# Shaping a minibinder against the bacterial protein Hda

The target was Hda, the DnaA regulatory inactivator, with this sequence: MQLVFDFPVTPKYSFDNFVICAGNETACRFARRLTDESGSENLLYLHGPSGSGKTHLLMAMGACFAGRVGLRAVPCISFKDVDEIYHGEYPAEEVSRLAERFRGAPALLVDDLHLIPDQQSVRVELWQLFNDFYQAGRPIAITGLNPPNELPTLDGHLTSRLLWGLVAKTDISDDDSRRRIMQKLADDRQIILPADAVDYLLVHVRRDVPSLVAALDAITRYAFSAKRKITMRLAREALALL

The starting design was a 64-residue minibinder: SERRRRALRFLLRQQDGATSPAEVVEIQTEEVVRMFGGDPRVAEEIREAARALREELRRREAAR

Predicted structure:
């Protein structure tokens, strides 16, 4: 598993596809502000629960930065739980590539900073990249699970820098937000969810977007296979098979 | 307090340009308390400042 990935110019996750709710309006507004060529802000930290839209906004910003300079992709540091994959540390080869991969990059993009390992070489390289982009006034966008002051194993200098930039939370766990997202997902799939099916899903599906997507896909496949209209009863039957 | 002042400055940035500025302050107050509050007294100072800001923003919104 790689530390650095290339985000393509034409991702499925754009600003146009992002559903604005009360819990993510500030995040979307700040993300657009970061990509505004006439703006003065160069640092944005997005935080919130898994599946709340952080990576979507990061990819949307990345596409804007890449497109502006005619690139087909932009590099992104994507942290993973290294205890699960790399025996607690990233390979030296992966870490040594960070500076090269970001040479000439239009922005510094970092996903899931809260997963940064207790590995000095990674922390040193990230801090050097961050400081280079920050001092140059070049765009920096970072996501994490926690607010800056609650990030585990984080350097106090980086925490202070994040707090001085733009900071926004994404949280779409409230029923109104989830209803809006569910309707958009249904519209994208060209299906009609009756109100009682929506209410059933709000109660029985986990509050994150991936879980809503999985539920809608399961319901759609079940309805197609059974040649039935989507109703609350059909939704209940489909979800019972999961 | 200094933490109260930083928290209020943070909220002022959050609401700037928002469609519903008072709502932004309302939904973000407890997160800001978590970020800047060091103890229960400071946390309450921040809540009081946030409430005052929210009330002022509501007055501005209603006057439109």
């Amino acid at each position: 598993m790689q530390l650095v990935f290339d985000f393509p110019v034409t991702p499925k996750y754009s600003f146009d596809n992002f559903v604005i709710c009360a819990g993510n309006e500030t995040a979307c507004r700040f993300a657009r502000r970061l990509t505004d060529e006439s703006g003065s802000e160069n640092l944005l930290y997005l935080h919130g629960p898994s599946g709340s839209g952080k990576t979507h906004l990061l990819m949307a910003m990345g596409a804007c930065f890449a497109g502006r300079v005619g690139l087909r992709a932009v590099p992104c540091i994507s942290f993973k739980d290294v205890d699960e994959i790399y025996h607690g540390e990233y390979p030296a080869e992966e870490v040594s590539r960070l500076a090269e991969r970001f040479r000439g990059a239009p922005a510094l993009l970092v996903d899931d900073l809260h997963l940064i390992p207790d590995q000095q070489s990674v922390r040193v390289e990230l801090w050097q990249l961050f400081n280079d982009f920050y001092q140059a006034g070049r765009p920096i966008a970072i996501t994490g699970l926690n607010p800056p002051n609650e990030l585990p194993t984080l350097d106090g200098h980086l925490t202070s820098r994040l707090l001085w930039g733009l900071v926004a939370k994404t949280d779409i766990s409230d029923d109104d937000s989830r209803r809006r997202i569910m309707q958009k997902l249904a519209d994208d799939r060209q299906i009609i969810l009756p109100a009682d099916a929506v209410d059933y899903l709000l109660v029985h599906v986990r509050r994150d977007v991936p879980s809503l997507v999985a539920a809608l896909d399961a319901i759609t496949r079940y309805a197609f296979s059974a040649k039935r209209k989507i109703t609350m009863r059909l939704a209940r039957e489909a979800l019972a098979l999961l | 307090s200094e933490r109260r002042r930083r928290a209020l400055r943070f909220l002022l940035r959050q609401q700037d340009g928002a469609t519903s500025p008072a709502e932004v302050v309302e939904i973000q107050t407890e997160e800001v308390v978590r970020m800047f509050g060091g103890d229960p007294r400071v946390a309450e100072e921040i809540r009081e400042a946030a409430r005052a800001l929210r009330e002022e923003l509501r007055r501005r919104e209603a006057a439109r």

The site on Hda combined a helix bearing Glu25, Thr26, Arg29, Phe30 and Arg33, a largely nonpolar stretch from Leu163 to Val167, and a loop from Asn146 to Glu150. The binder met it with two helices and their connecting loop.

No affinity measurements underlie this account: structures and outcomes alike are computed predictions. Each mutant was compared with the parent sequence, meaning the best design up to that point. All changes were in the binder, and Hda's residues are marked as the target's.

## Arg34→Ala/Phe36→Met

In the binder's second helix, Arg34 hydrogen-bonded through its backbone to target Asn149 and sat near the like charge of target Lys169. Phe36 grazed target Leu163.

The pair was predicted to be strongly deleterious, and no reliable binding pose emerged. Any relief from charge repulsion apparently failed to offset the cost of the changes.

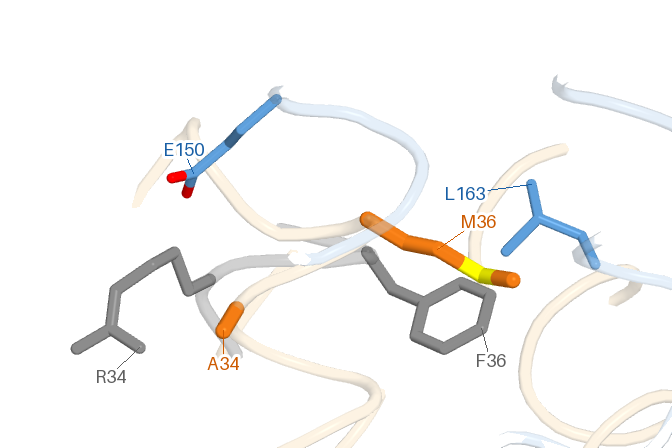
Arg34→Ala/Phe36→Met near target Glu150 and Leu163, with old side chains in gray, new ones in orange and target residues in blue. Only one of the repeated predictions is pictured each time, with dashes for its possible hydrogen bonds; the discussion ignores those that don't recur across predictions.

## Gly17→Glu/Val25→Leu

Gly17, in the connecting loop, lightly brushed target Arg29, while Val25 in the second helix had no lasting contact with Hda.

This mutant was also predicted to be highly deleterious and could not be placed with confidence. Those sparse contacts do not explain the loss, although glycine can allow loop shapes that other residues resist.

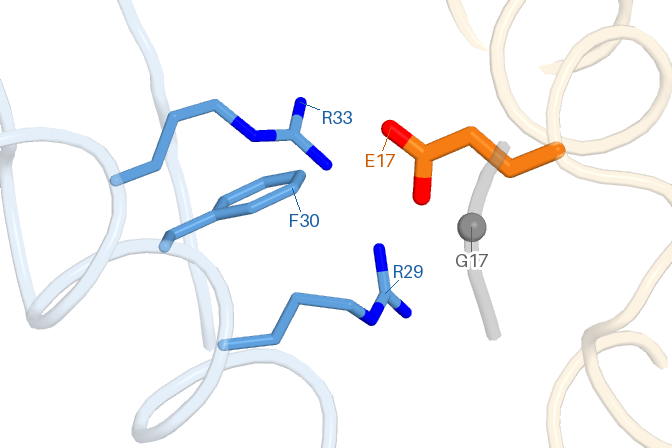
Gly17→Glu laid onto the parent's pose, beside target Arg29, Phe30 and Arg33.

## Gly17→Tyr/Met35→Ser

Here the loop glycine beside target Arg29 changed along with Met35, a second-helix residue resting against target Pro147 and Asn149.

The predicted effect was severely deleterious, leaving the binder's position uncertain. Small, polar serine probably could not replace methionine's packing, but the bulky tyrosine may have contributed too.

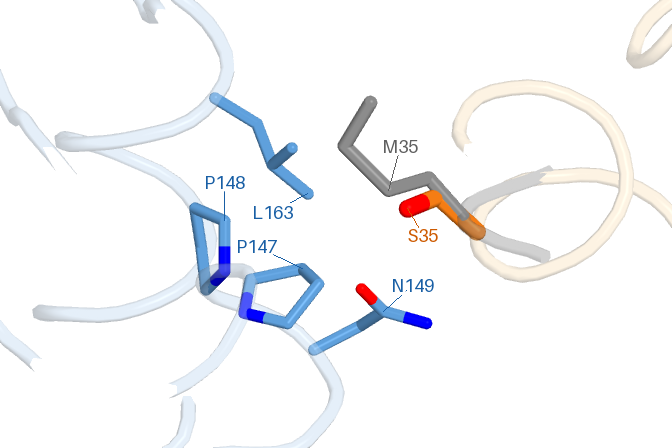
Met35→Ser overlaid on the parent's pose, with target Pro147, Pro148, Asn149 and Leu163.

## Asp16→Glu/Arg34→His

Both original residues made backbone hydrogen bonds: the loop's Asp16 to target Arg29 and Arg33, and Arg34 to target Asn149.

Together the changes were predicted to be strongly deleterious. Glu16 kept the loop's bonds, while His34 exchanged the bond to target Asn149 for hydrogen bonding and packing with target Glu150. That may have been a poor trade, though neither change was tested alone.

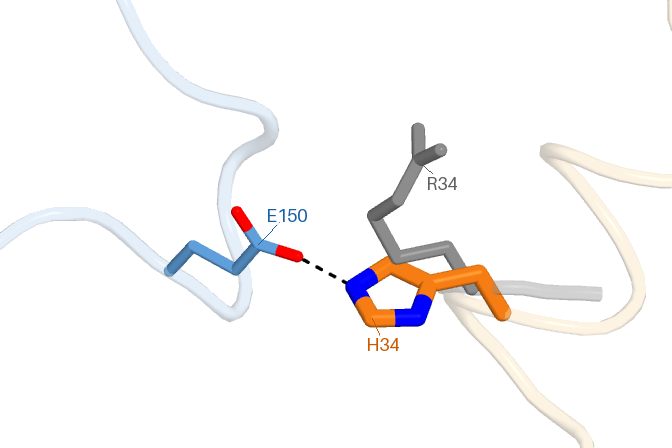
Arg34→His beside target Glu150.

## Glu23→Tyr/Ile27→Asp

Glu23 and Ile27, a turn apart in the second helix, each only skimmed target Ala22.

This combination was predicted to be beneficial and became the parent sequence. Neither new residue held a steady contact with Hda. Elsewhere, binder Asp16 gained a salt bridge to target Arg33, and binder Glu31 lost its bridge to target Lys169. The benefit may therefore have been indirect.

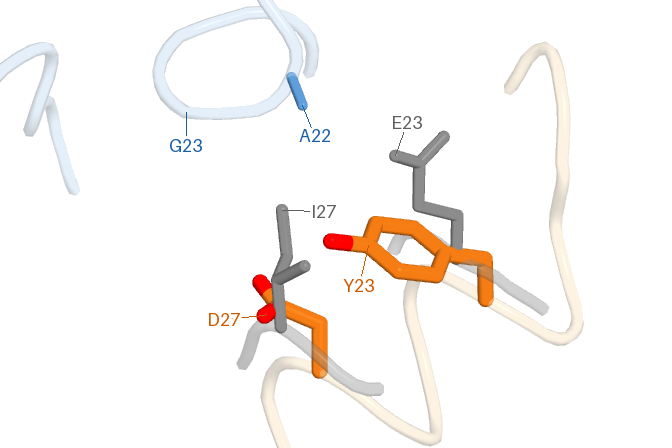
Glu23→Tyr/Ile27→Asp near target Ala22 and Gly23.

## Gly17→Glu/Arg34→His

In the new parent sequence, Gly17 still grazed target Arg29, and Arg34 still bonded through its backbone to target Asn149.

The mutant was predicted to be highly deleterious. Glu17 formed a salt bridge with target Arg33, His34 bonded to and leaned on target Glu150, and binder Glu31 regained its bridge to target Lys169. The added charge pairs apparently could not compensate for losing the glycine, the arginine or both.

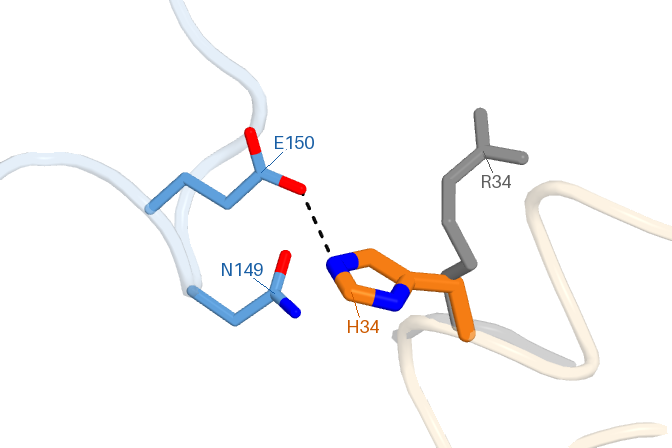
Arg34→His with target Asn149 and Glu150.

## Phe10→Ile/Gly17→Trp

Phe10, in the first helix, lay against target Val167, and Gly17 sat at the fringe of target Arg29.

Replacing both was predicted to be severely deleterious, with no dependable model of the complex. Isoleucine may have covered the nonpolar surface less well than a ring, or tryptophan may have strained the loop.

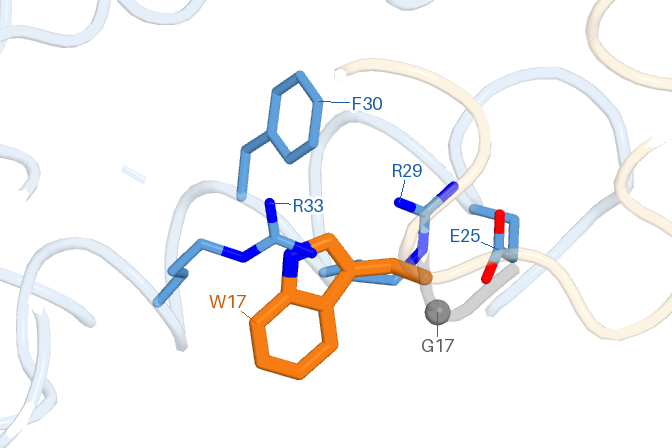
Gly17→Trp laid onto the parent's pose, among target Glu25, Arg29, Phe30 and Arg33.

## Val24→His/Phe36→Val

These second-helix residues made only glancing contacts, Val24 with target Thr26 and Arg29, and Phe36 with target Leu163.

The changes were predicted to be strongly deleterious, and the binding geometry was unresolved. Such light contacts explain little, though either nonpolar residue might have supported the binder's own fold.

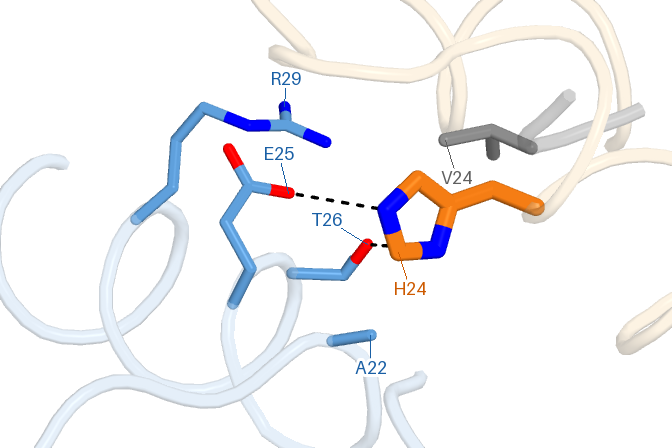
Val24→His near target Ala22, Glu25, Thr26 and Arg29.

## Gln14→Met/Gly17→Ala

From the first helix, Gln14 packed against target Phe30, hydrogen-bonded to the backbone of target Val167, and used its own backbone to bond to target Arg29. Gly17 just reached that same arginine.

A large deleterious effect was predicted, without a trustworthy pose. Methionine lacks the amide that bonded to the target's strand, a plausible cost, although the glycine was lost as well.

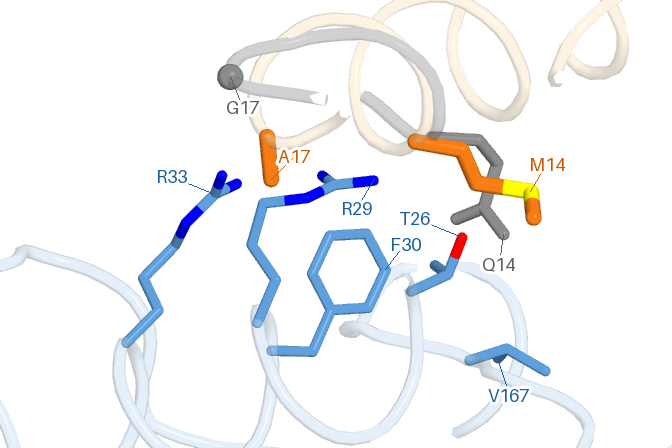
Gln14→Met/Gly17→Ala on the parent's pose, with target Thr26, Arg29, Phe30, Arg33 and Val167.

## Arg13→His/Glu31→Leu

Arg13, in the first helix, hydrogen-bonded to the backbone of target Leu163, Trp164 and Gly165. Glu31, in the second, bonded to target His47.

The pair was predicted to be beneficial and was carried forward alongside Tyr23 and Asp27. His13 bonded to target Glu41 and the backbone of target Trp164 while resting on target Gly165. Leu31 packed against target Pro147, whose nonpolar ring plausibly suited it.

The binder also shifted. Its Gln14 gained a bond to the backbone of target Gly165 and packing against target Leu166, and its Tyr23 bonded to target Glu25. The backbone bonds to target Arg29 disappeared, as did the salt bridge from binder Asp16 to target Arg33. A better fit along the target's strand may explain the gain, but neither change can take sole credit.

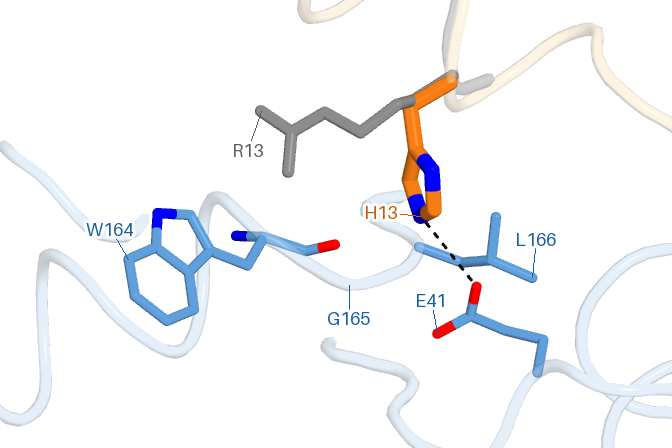
Arg13→His, with the old binder laid onto the new pose, beside target Glu41, Trp164, Gly165 and Leu166.

## Gly17→Leu/Arg34→Lys

Gly17 now brushed target Arg33. Arg34, still near target Lys169, lay against target Pro147 and Glu150 and formed a salt bridge with the latter.

Although it preserved the charge, this mutant was predicted to be highly deleterious and had no clear placement. Lysine may not have reproduced the packing of arginine's flat tip, or leucine may have distorted the loop.

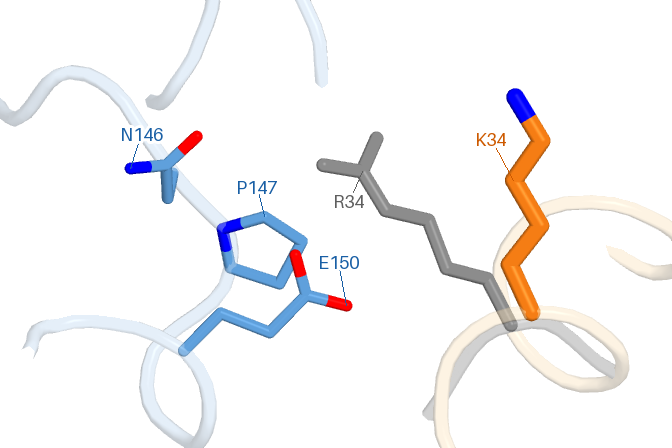
Arg34→Lys overlaid on the parent's pose, with target Asn146, Pro147 and Glu150.

## Tyr23→Met/Gln28→His

Tyr23 both bonded to and packed against target Glu25. Farther along the second helix, Gln28 hydrogen-bonded to the backbone of target Val167.

The outcome was predicted to be severely deleterious, and the complex was left uncertain. Methionine has no hydroxyl and histidine positions its polar atoms differently from glutamine, so either bond may have been lost.

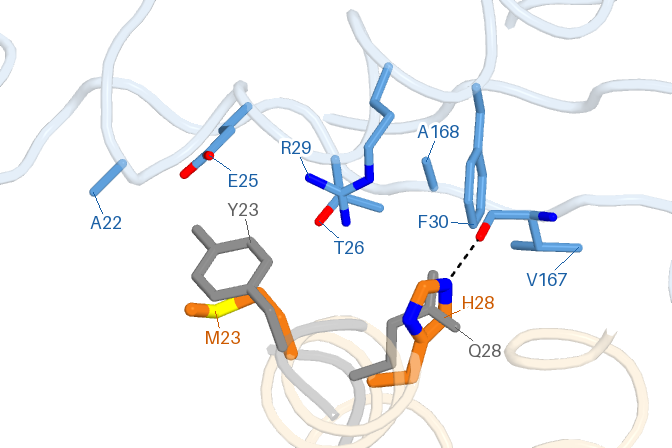
Tyr23→Met/Gln28→His near target Glu25, Thr26, Phe30, Val167 and Ala168.

## Leu31→Glu/Met35→Glu

Leu31 and Met35 shared target Pro147. Met35 also packed against target Asn149 and Leu163, with a backbone bond to the asparagine.

The glutamates were predicted to be strongly deleterious, yielding no convincing pose. Burying charges on this largely nonpolar patch was probably costly. Earlier parents had accommodated Glu31, however, so that residue alone need not have prevented docking.

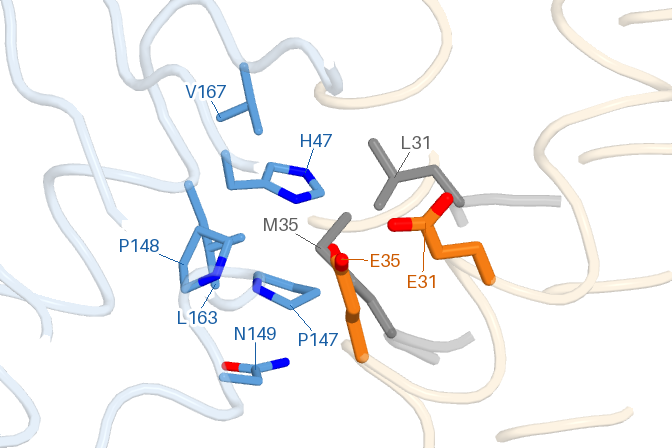
Leu31→Glu/Met35→Glu among target His47, Pro147, Asn149, Leu163 and Val167.

## Phe10→Ser/Ser20→Tyr

Phe10 covered target Leu163 and Val167, whereas Ser20 in the loop had no persistent partner on Hda.

This mutant was predicted to be highly deleterious and could not be positioned reliably. Losing the aromatic ring is a likely reason, consistent with the earlier isoleucine mutant, though both also carried a loop change.

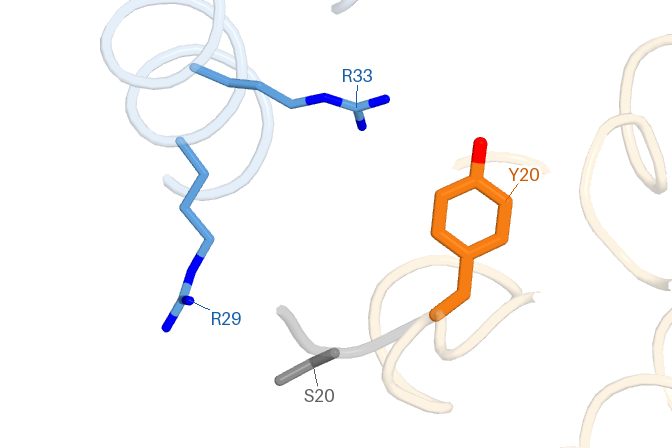
Ser20→Tyr laid onto the parent's pose, near target Arg29 and Arg33.

## Gly17→Asp/Tyr23→Asp

Gly17 lay just within reach of target Arg33, and Tyr23 engaged target Glu25.

The aspartates were predicted to be severely deleterious, with no well-defined arrangement on Hda. Asp23 may have been repelled by the target's glutamate, while Asp17 may have restricted the loop.

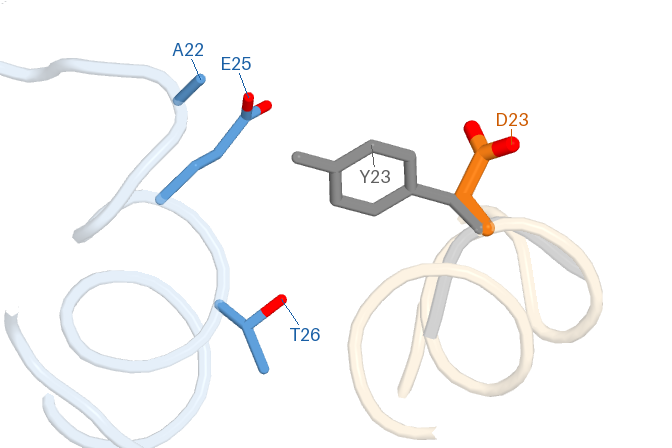
Tyr23→Asp on the parent's pose, beside target Ala22, Glu25 and Thr26.

## Gly17→Ala/Gln28→Lys

These changes replaced the glycine bordering target Arg33 and the glutamine bonded to the backbone of target Val167.

The predicted result was strongly deleterious, and the pose was in doubt. Like histidine before it, lysine may have been a poor stand-in for the amide. Alternatively, even alanine may have been too much for the loop.

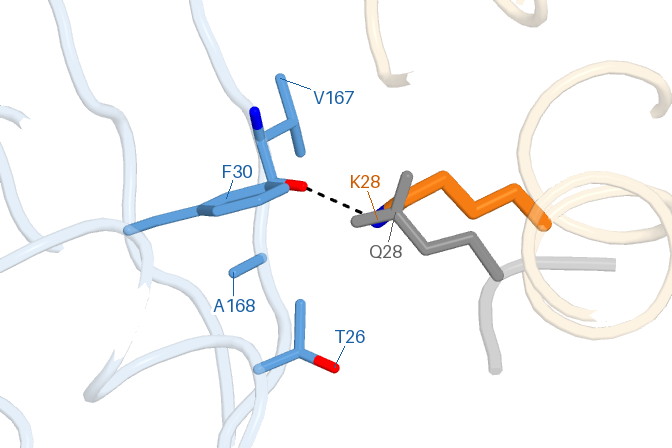
Gln28→Lys with target Thr26, Phe30, Val167 and Ala168.

## Tyr23→Thr/Leu31→Gly

Tyr23 rested on and bonded to target Glu25, while Leu31 sat against target Pro147.

Shrinking both was predicted to be highly deleterious, and no credible complex resulted. Threonine probably lacked tyrosine's reach, while glycine removed a packing side chain and may have loosened the helix.

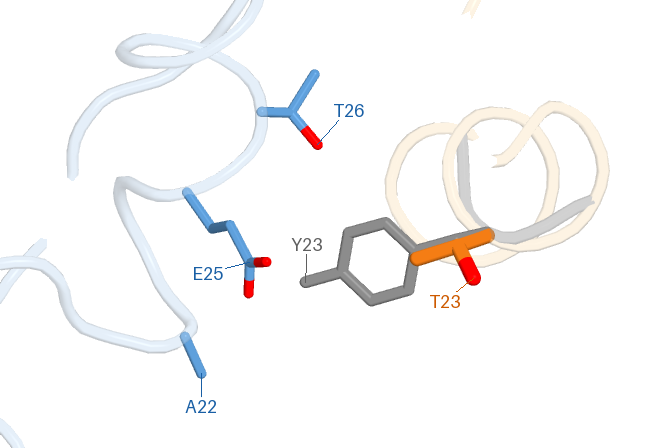
Tyr23→Thr overlaid on the parent's pose, with target Ala22, Glu25 and Thr26.

## Glu23→Tyr/Ile27→Asp and Arg13→His/Glu31→Leu together

The best design overall carried these four changes: SERRRRALRFLLHQQDGATSPAYVVEDQTELVVRMFGGDPRVAEEIREAARALREELRRREAAR

Together they were predicted to be beneficial relative to the start, and the interface was modelled with confidence. In this pose, binder Asp27 hydrogen-bonded to target Thr26, and binder Val24 packed against target Phe30.

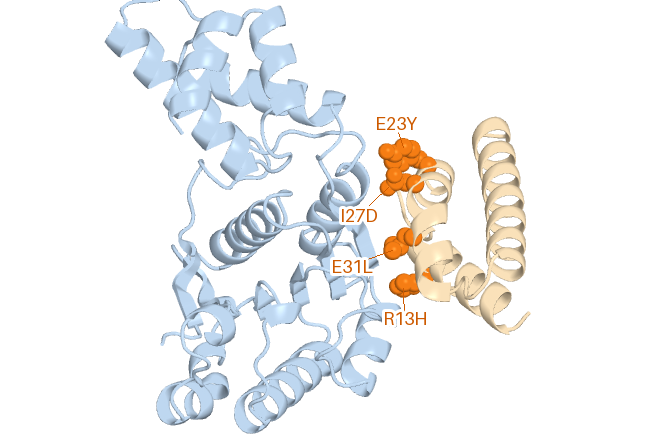
The whole final complex, with Hda in pale blue, the binder in pale orange and side chains that differ from the start as orange spheres.

## What Hda wants from a binder

The predictions favored substantial nonpolar side chains on the target's nonpolar surfaces: Phe10 on target Leu163 and Val167, Leu31 and Met35 on target Pro147, and the smaller Val24 on target Phe30. They also favored hydrogen-bonding groups at binder His13, Gln14 and Gln28, facing the target's backbone between Trp164 and Val167.

Around that center, the preferred design paired Tyr23 with target Glu25, Asp27 with target Thr26, Arg34 with target Glu150, and the backbone of Asp16 with target Arg33.

The predictions argued against shrinking or charging the nonpolar anchors, and extra salt bridges were no guarantee of improvement. Every mutant that replaced binder Gly17, Arg34 or Phe36 fared far worse. Because changes always came in pairs, keeping those residues is a sensible precaution rather than a proven requirement.